User: The target is a quercetin dioxygenase-like cupin family protein from Actinomycetes, and the design is a 73-residue minibinder.

Target sequence: MPPLGRSALVLLACAAVLSRCAASPAPVATPTPAASPVPVAVEELGAGEQPDGVDVDVDGPTQVVFRRITLAPGAGTGEHCHAGQLVAVVEEGTFTHYAPTYPDGVHVYTAGQSIIEGSGYVHQGVNESDADVVLLVTYVIEEGQPLAQTDLALCDS

Starting design: MSKLKKMSFYEFLAQNQKKVKSKEEAKQYMQMVAEFLKEKMKKKKGGKKKFRFEFEYDDYDENGNFDFSFKMY

The predicted pose of the binder on its target:
């Protein structure tokens, strides 16, 4: 049996990097610093594709927050409500959402699907799977209010 | 001959945030949302609302999680 035939793992990296010096065991090969700087192209992302038929109902002082959230297996949001609305998109995994807006009180979402949460009602989301869930969430919440209200007495019944 | 169906604001957001694959694209997405709201608020009946956009860039953790925010007054 060749000793440590798995030196091939290191050799695979060597073919890519020729990291001769490092034979130094400690250093982690870091990726190149700056990828080329990408200028902000706001017009490219949205301005040219804003349909006239989008119905916007935001009024008054408003905070908008965009967040990427990772839920480990078994993790959840706990019961809460919002002083406003949000849209979540499942980027990765299988997400279980409990809300009174569903006929059966629950709906399961998978990658690529979106969830729109309304104002006031108590709901929660749970990762009941064995893998991480990753959500992209845009909150559109009354300014001055918490993104999530956990005092349920302040929520709808 | 059905009438044009309006897209809800939140359907519009969902379509655009699905495209975000990096922190830089998240910044661009939020800038687009802010500009979109600015233009819509200018055109809304009920008068011009005076509003300011305060754009905040929050720190992110090493796991790739991040926050971006702005406020509209």
């Amino acid at each position: 049996m060749p000793p440590l035939g798995r030196s091939a793992l290191v050799l695979l990296a060597c073919a890519a990097v020729l990291s001769r010096c490092a034979a130094s065991p400690a250093p982690v090969a870091t990726p190149t610093p700056a990828a080329s700087p990408v200028p902000v192209a706001v017009e490219e992302l949205g301005a040219g594709e804003q349909p006239d038929g989008v119905d916007v109902d935001v009024d008054g002082p408003t905070q908008v927050v965009f967040r990427r959230i990772t839920l480990a297996p078994g993790a959840g949001t706990g019961e809460h409500c919002h002083a406003g609305q949000l849209v979540a998109v499942v980027e990765e995994g299988t997400f279980t959402h409990y809300a009174p807006t569903y006929p059966d009180g629950v709906h399961v979402y998978t990658a690529g699907q979106s969830i729109i949460e309304g104002s006031g009602y108590v709901h929660q989301g749970v990762n009941e799977s064995d893998a991480d869930v990753v959500l992209l969430v845009t909150y559109v919440i009354e300014e001055g209010q918490p993104l999530a209200q956990t005092d349920l007495a302040l929520c709808d019944s | 001959m059905s009438k044009l169906k309006k897209m809800s604001f939140y359907e519009f957001l969902a379509q655009n945030q699905k495209k975000v694959k990096s922190k830089e694209e998240a910044k661009q997405y939020m800038q687009m949302v802010a500009e979109f709201l600015k233009e819509k608020m200018k055109k809304k009946k009920g008068g011009k609302k005076k509003f300011r956009f305060e754009f905040e860039y929050d720190d992110y953790d090493e796991n790739g999680n991040f926050d971006f925010s702005f406020k509209m007054y």

How does the binder sit?

Model: Its second strand pairs with the target strand running from T62 to R68. Its two helices cover a largely nonpolar surface that includes target V64, F66, V87 and V89, and Q17 in helix 1 hydrogen-bonds to target T138. Every structure and binding outcome here is computed, not measured.

User: What does Q31W+K71H+M72G do?

Model: It is predicted to be severely damaging, and no reliable complex emerges. Binder Q31, in helix 2, has no lasting target contact, but in strand 2, K71 forms a salt bridge with target E143, while M72 touches target V58 and pairs with the T62 backbone. Mostly neutral histidine and flexible glycine could loosen this strand end, though the effects cannot be separated.

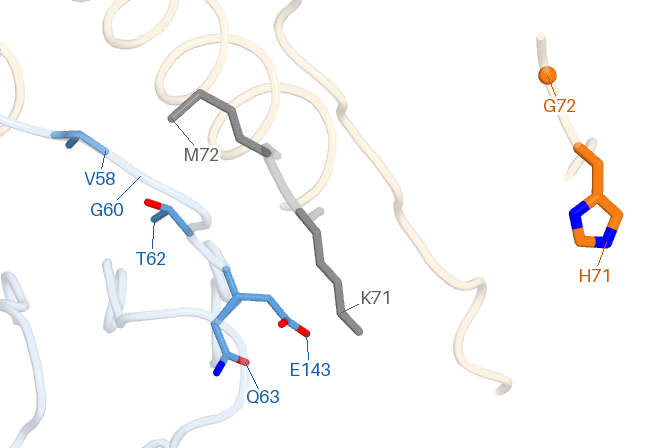
K71H and M72G overlaid on the earlier pose near target V58, T62 and E143, with old side chains gray, new ones orange and target residues blue. The close-ups each come from a single predicted structure, whose polar contacts are dashed; the discussion ignores those that don't recur across predictions.

User: And A14L+F51Y+F68A?

Model: Predicted affinity increases, and this candidate becomes the parent sequence. In helix 1, L14 rests against target V87, which alanine only grazes. Loop position 51 stays off the interface, and A68 in strand 2 keeps its backbone bond to target F66. The binder repositions, losing backbone bonds to target G53 and D55, while Q17 gains one to target T138 and K21 gains a salt bridge to target E91. This candidate alone cannot assign the credit.

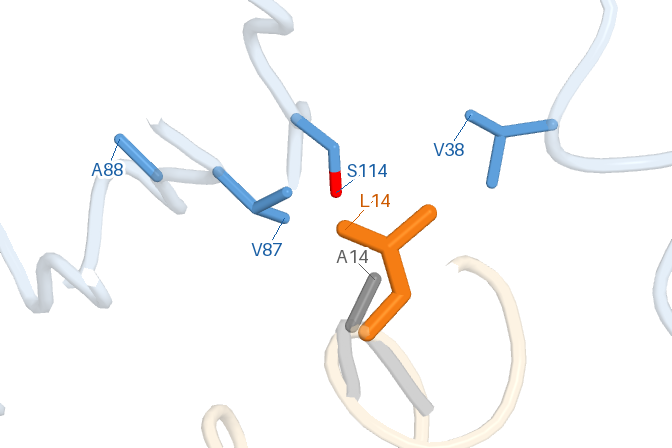
A14L near target V87, A88 and S114, with the old binder overlaid on the new pose.

User: How about Y10W+G64L+N65E?

Model: The predicted effect is negative. In helix 1, Y10 lies against target V87 and I116, whereas tryptophan only brushes D55. The binder's loop gives up G64's hydrogen bond to target R68 and N65's bonds to R68 and T70, and the neighboring backbone pairing with R68 also goes. Either region could be responsible.

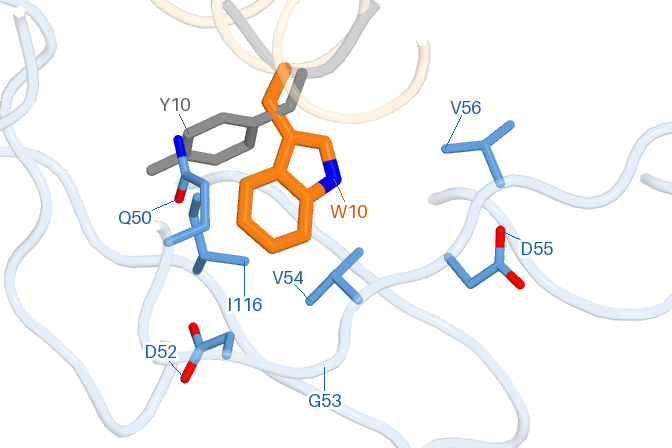
Y10W near target V54, D55 and I116, with the old binder overlaid on the new pose.

User: What happens with Q17Y?

Model: Predicted affinity is much lower. The glutamine hydrogen-bonds to the backbone of target V87 and T138 and to the T138 side chain. Tyrosine just leans on target V89, and the binder moves. An amide both donates and accepts hydrogen bonds, and the bulky ring probably cannot reproduce that network.

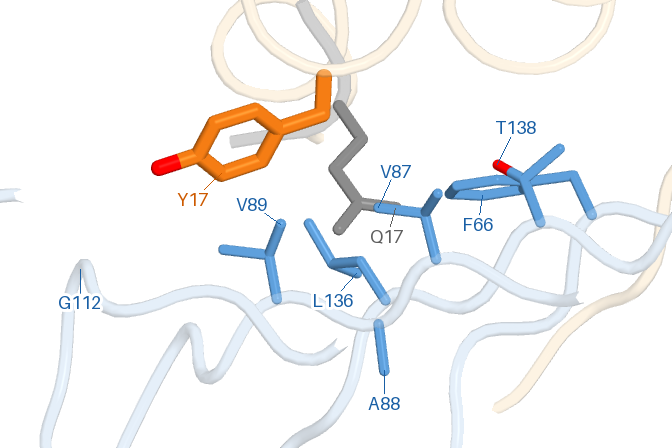
Q17Y beside target V87, V89 and T138.

User: What about E11L, in helix 1?

Model: It ranks lower in the predictions. The glutamate has no persistent partner on the target, and leucine only skims target E44. These contacts do not explain the loss.

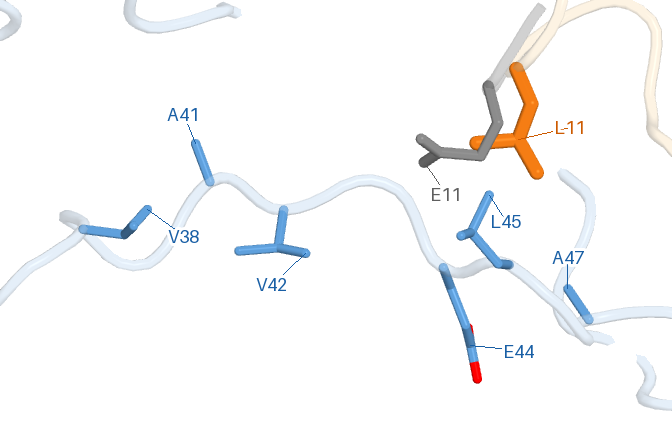
E11L near target V42, E44 and L45.

User: And E11F?

Model: Predicted affinity decreases. The ring finds no stable contact, and binder K21 loses its salt bridge to target E91. Since both nonpolar replacements fall short, this position may prefer a charged, water-facing side chain.

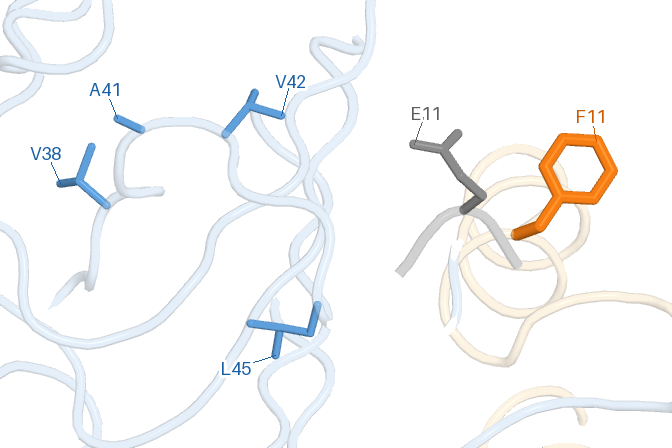
E11F near target A41, V42 and L45.

User: What does A68F do?

Model: The predicted effect is strongly negative. Either residue makes the backbone bond to target F66, but restoring the ring displaces the binder, costing Q17's bond to the target T138 backbone and K21's salt bridge to target E91. Both arrived with the earlier triple replacement, which suggests that F68A contributed by letting the binder seat differently.

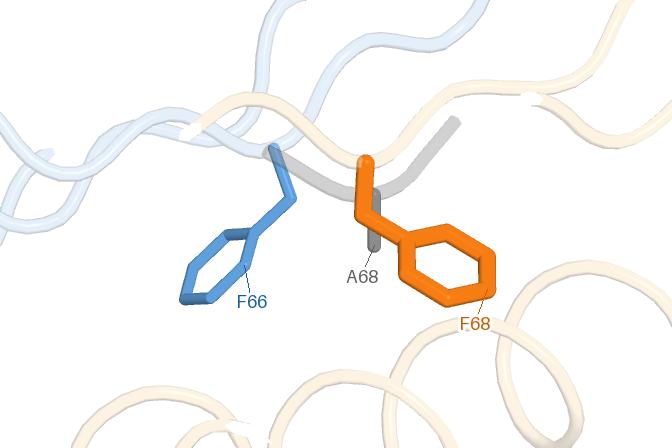
A68F beside target F66.

User: How does V33A fare?

Model: It is predicted to be advantageous and is carried into the parent sequence. This helix 2 valine only grazes target V64, and alanine has no regular contact. Elsewhere, binder S8 now meets target D55 and L14 reaches target I116, so the smaller side chain may help the binder settle.

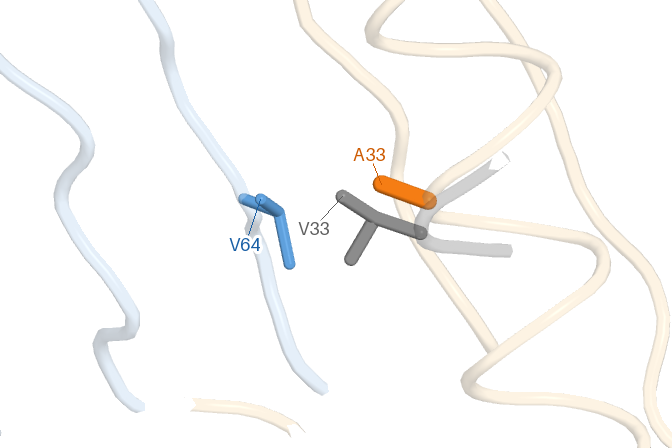
V33A near target V64.

User: And E56S, in strand 1?

Model: Predicted affinity is lower. Neither side chain engages the target, so the interface offers no explanation.

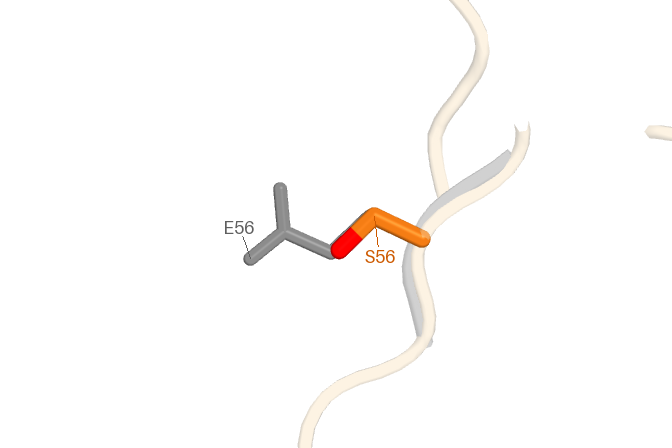
E56S, with no target residue close enough to draw.

User: What about Y10F?

Model: It is predicted to be tolerated, with essentially no change, and the parent sequence keeps tyrosine. Phenylalanine loses the hydrogen bond to target Q85 but still contacts V54, V56, Q85 and V87, adding L86 and V140. The extra nonpolar contact may offset the missing hydroxyl.

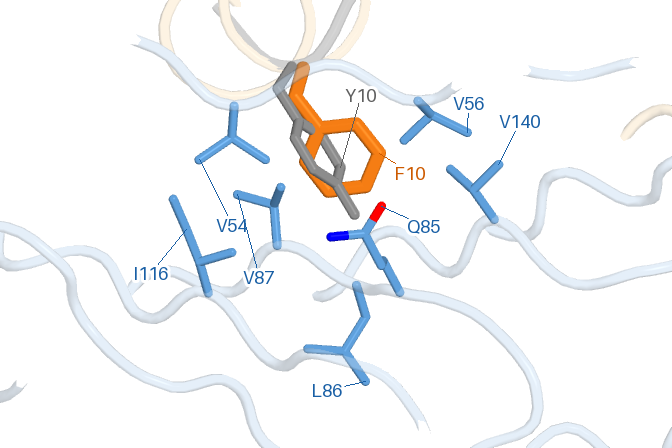
Y10F among target V54, V56, Q85 and V87, with the old binder overlaid on the new pose.

User: What does D58G do?

Model: Predicted affinity is higher, and the replacement joins the parent sequence. This binder loop position has no lasting target contact before or after. The complex rearranges, and binder D67 even loses its salt bridge to target R67, so contacts do not account for the gain. Glycine might ease a turn in the binder.

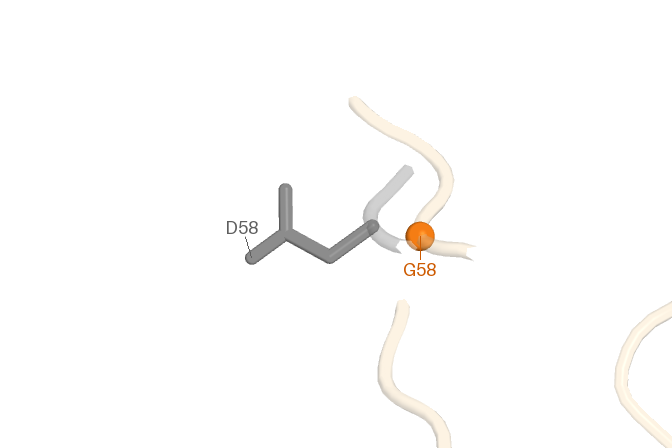
D58G, with no target residue near enough to show.

User: How about N65Q?

Model: Predicted affinity decreases sharply. The loop asparagine hydrogen-bonds to target R68 and T70. Glutamine still touches target R68 and I69 but makes neither bond, and the binder shifts. Its extra methylene probably puts the amide out of register.

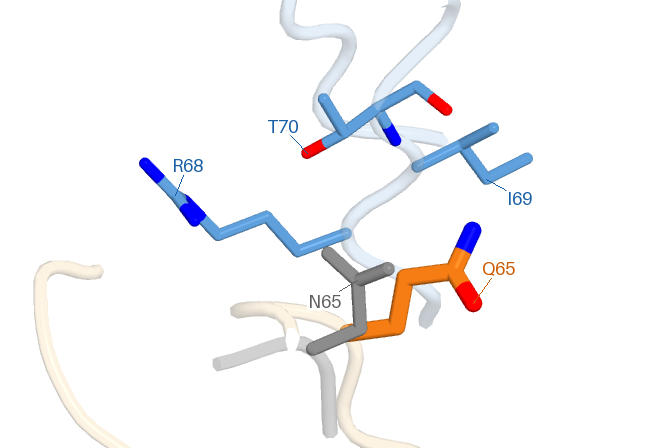
N65Q beside target R68, I69 and T70.

User: And K18R, in helix 1?

Model: Predicted affinity is about the same, so lysine stays. Lysine lies against target L45, while arginine, in an adjusted pose, contacts target V89 and hydrogen-bonds to S114 and the G112 backbone. New hydrogen bonds need not bring a net gain, perhaps because they replace bonds to water.

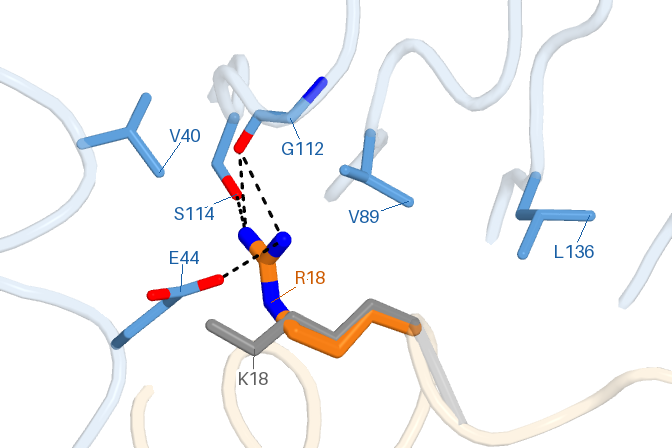
K18R near target V89, G112 and S114, with the old binder overlaid on the new pose.

User: What does A68F do in the current parent sequence?

Model: It again ranks far lower in the predictions. The backbone bond to target F66 survives, but the binder moves, separating Y10 from target I116 and Q17 from target V137. In both backgrounds, bulk here seems to disturb how helix 1 sits.

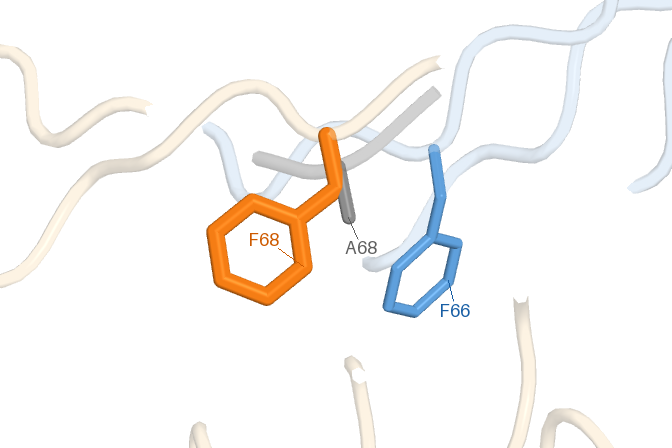
A68F beside target F66, with the old binder overlaid on the new pose.

User: And Y10F in this background?

Model: The predicted effect is neutral, and tyrosine remains. The ring keeps target V87 and I116, trading Q50 and V56 for V54 as the binder adjusts. The hydroxyl appears dispensable.

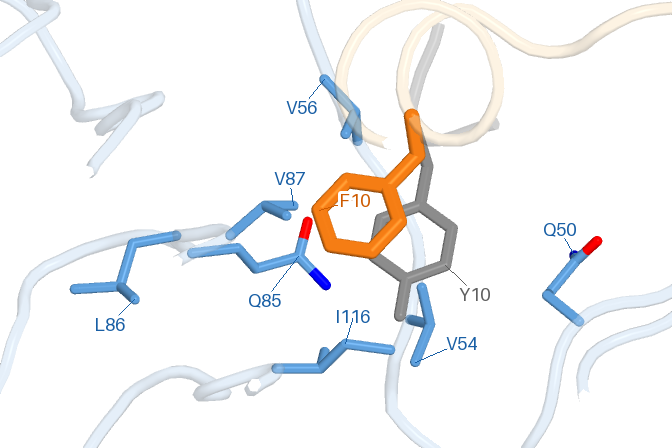
Y10F near target V54, V87 and I116.

User: What happens with S69L?

Model: It is predicted to be highly damaging. Serine sits in strand 2 against target V65, and with leucine the binder has no dependable placement. The larger side chain may crowd the paired strands, but there is no trustworthy structure to confirm that.

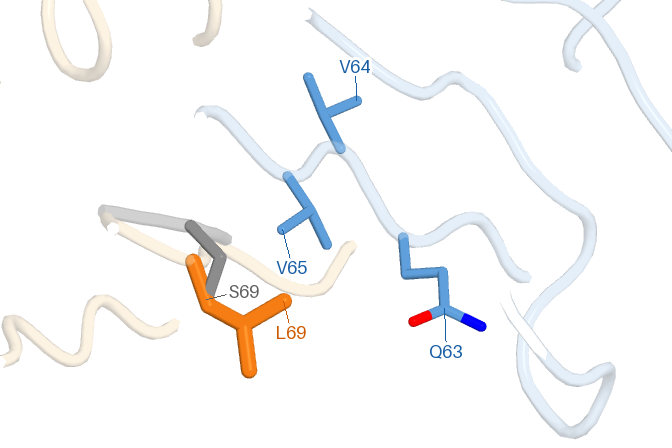
S69L overlaid on the earlier pose beside target Q63, V64 and V65.

User: How does N65Y+F66Y+Y73R fare?

Model: Predicted affinity is far lower. Binder Y66 keeps the phenylalanine's contacts with target F66 and R68, and R73, ending strand 2, forms a salt bridge with target E143, which tyrosine only brushes. Y65, however, loses the hydrogen bonds to target R68 and T70. That echoes N65Q and makes it the likeliest cause, although it is not isolated here.

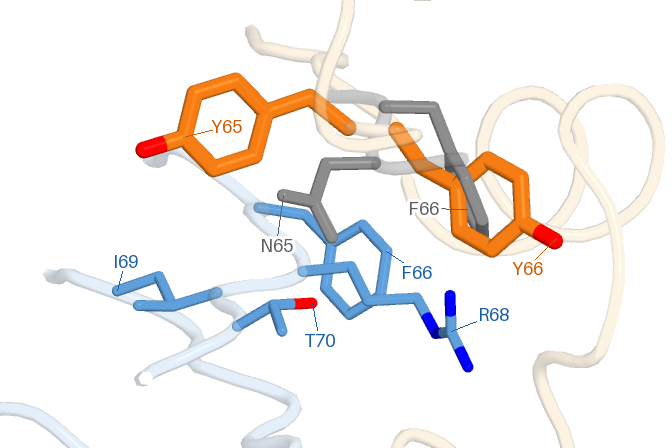
N65Y and F66Y beside target F66, R68, I69 and T70.

User: And S8L+A68W+K71H?

Model: The predicted effect is very negative, with no credible bound arrangement. In the parent sequence, loop residue S8 touches target D55, A68 pairs with target F66, and K71 bridges to target E143. Tryptophan fits the pattern of unfavorable bulk at 68, but leucine beside an acid or the loss of lysine's charge could also matter.

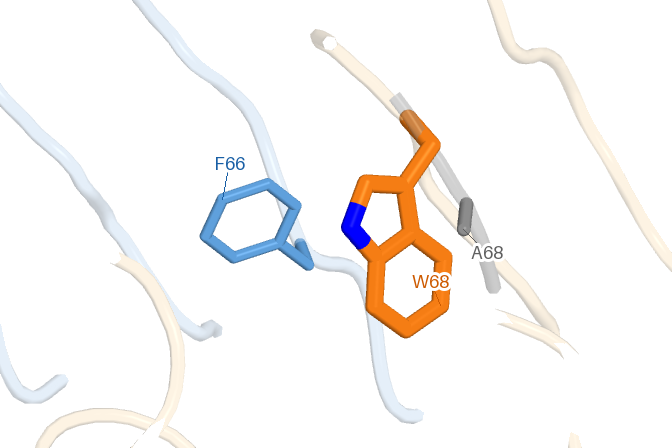
A68W overlaid on the earlier pose beside target F66.

User: Which design is best overall?

Model: The one carrying A14L+V33A+F51Y+D58G+F68A. Its predicted affinity is much higher than the starting design's, and its interface is modelled with confidence.

Final design: MSKLKKMSFYEFLLQNQKKVKSKEEAKQYMQMAAEFLKEKMKKKKGGKKKYRFEFEYGDYDENGNFDASFKMY

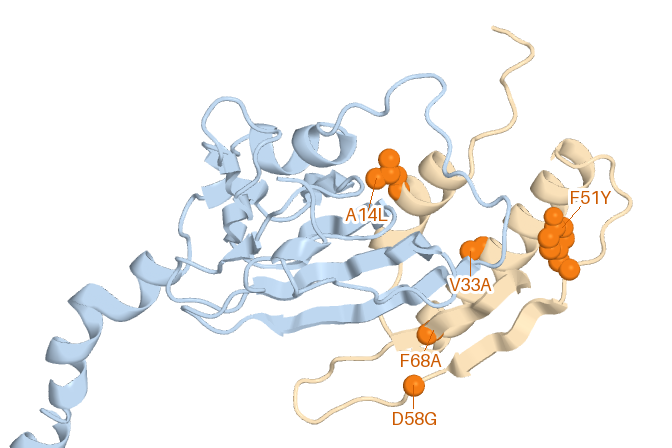
The final complex, with the target pale blue, the binder pale orange and side chains that differ from the start as orange spheres.

User: What does this target want from a binder?

Model: The predictions favor a strand paired with target T62, V64, F66 and R68, with small side chains at binder positions 68 and 69. They also favor two precisely placed amides: binder Q17, bonding to target V87, V137 and T138, and binder N65, bonding to target R68 and T70.

Around these, tyrosine or phenylalanine at binder position 10 covers target V87 and I116, and alanine is preferred to valine at 33. Binder L14 against target V87, and K21 and K71 opposite target E91 and E143, belong to the favored interface, though none is tested alone. Lysine and arginine both suit binder position 18. Away from the interface, the predictions prefer binder G58, E11 and E56 for less clear reasons.

The things to avoid are bulk at binder positions 68 and 69, a ring at 17, nonpolar side chains at 11, and even a slightly longer side chain at 65.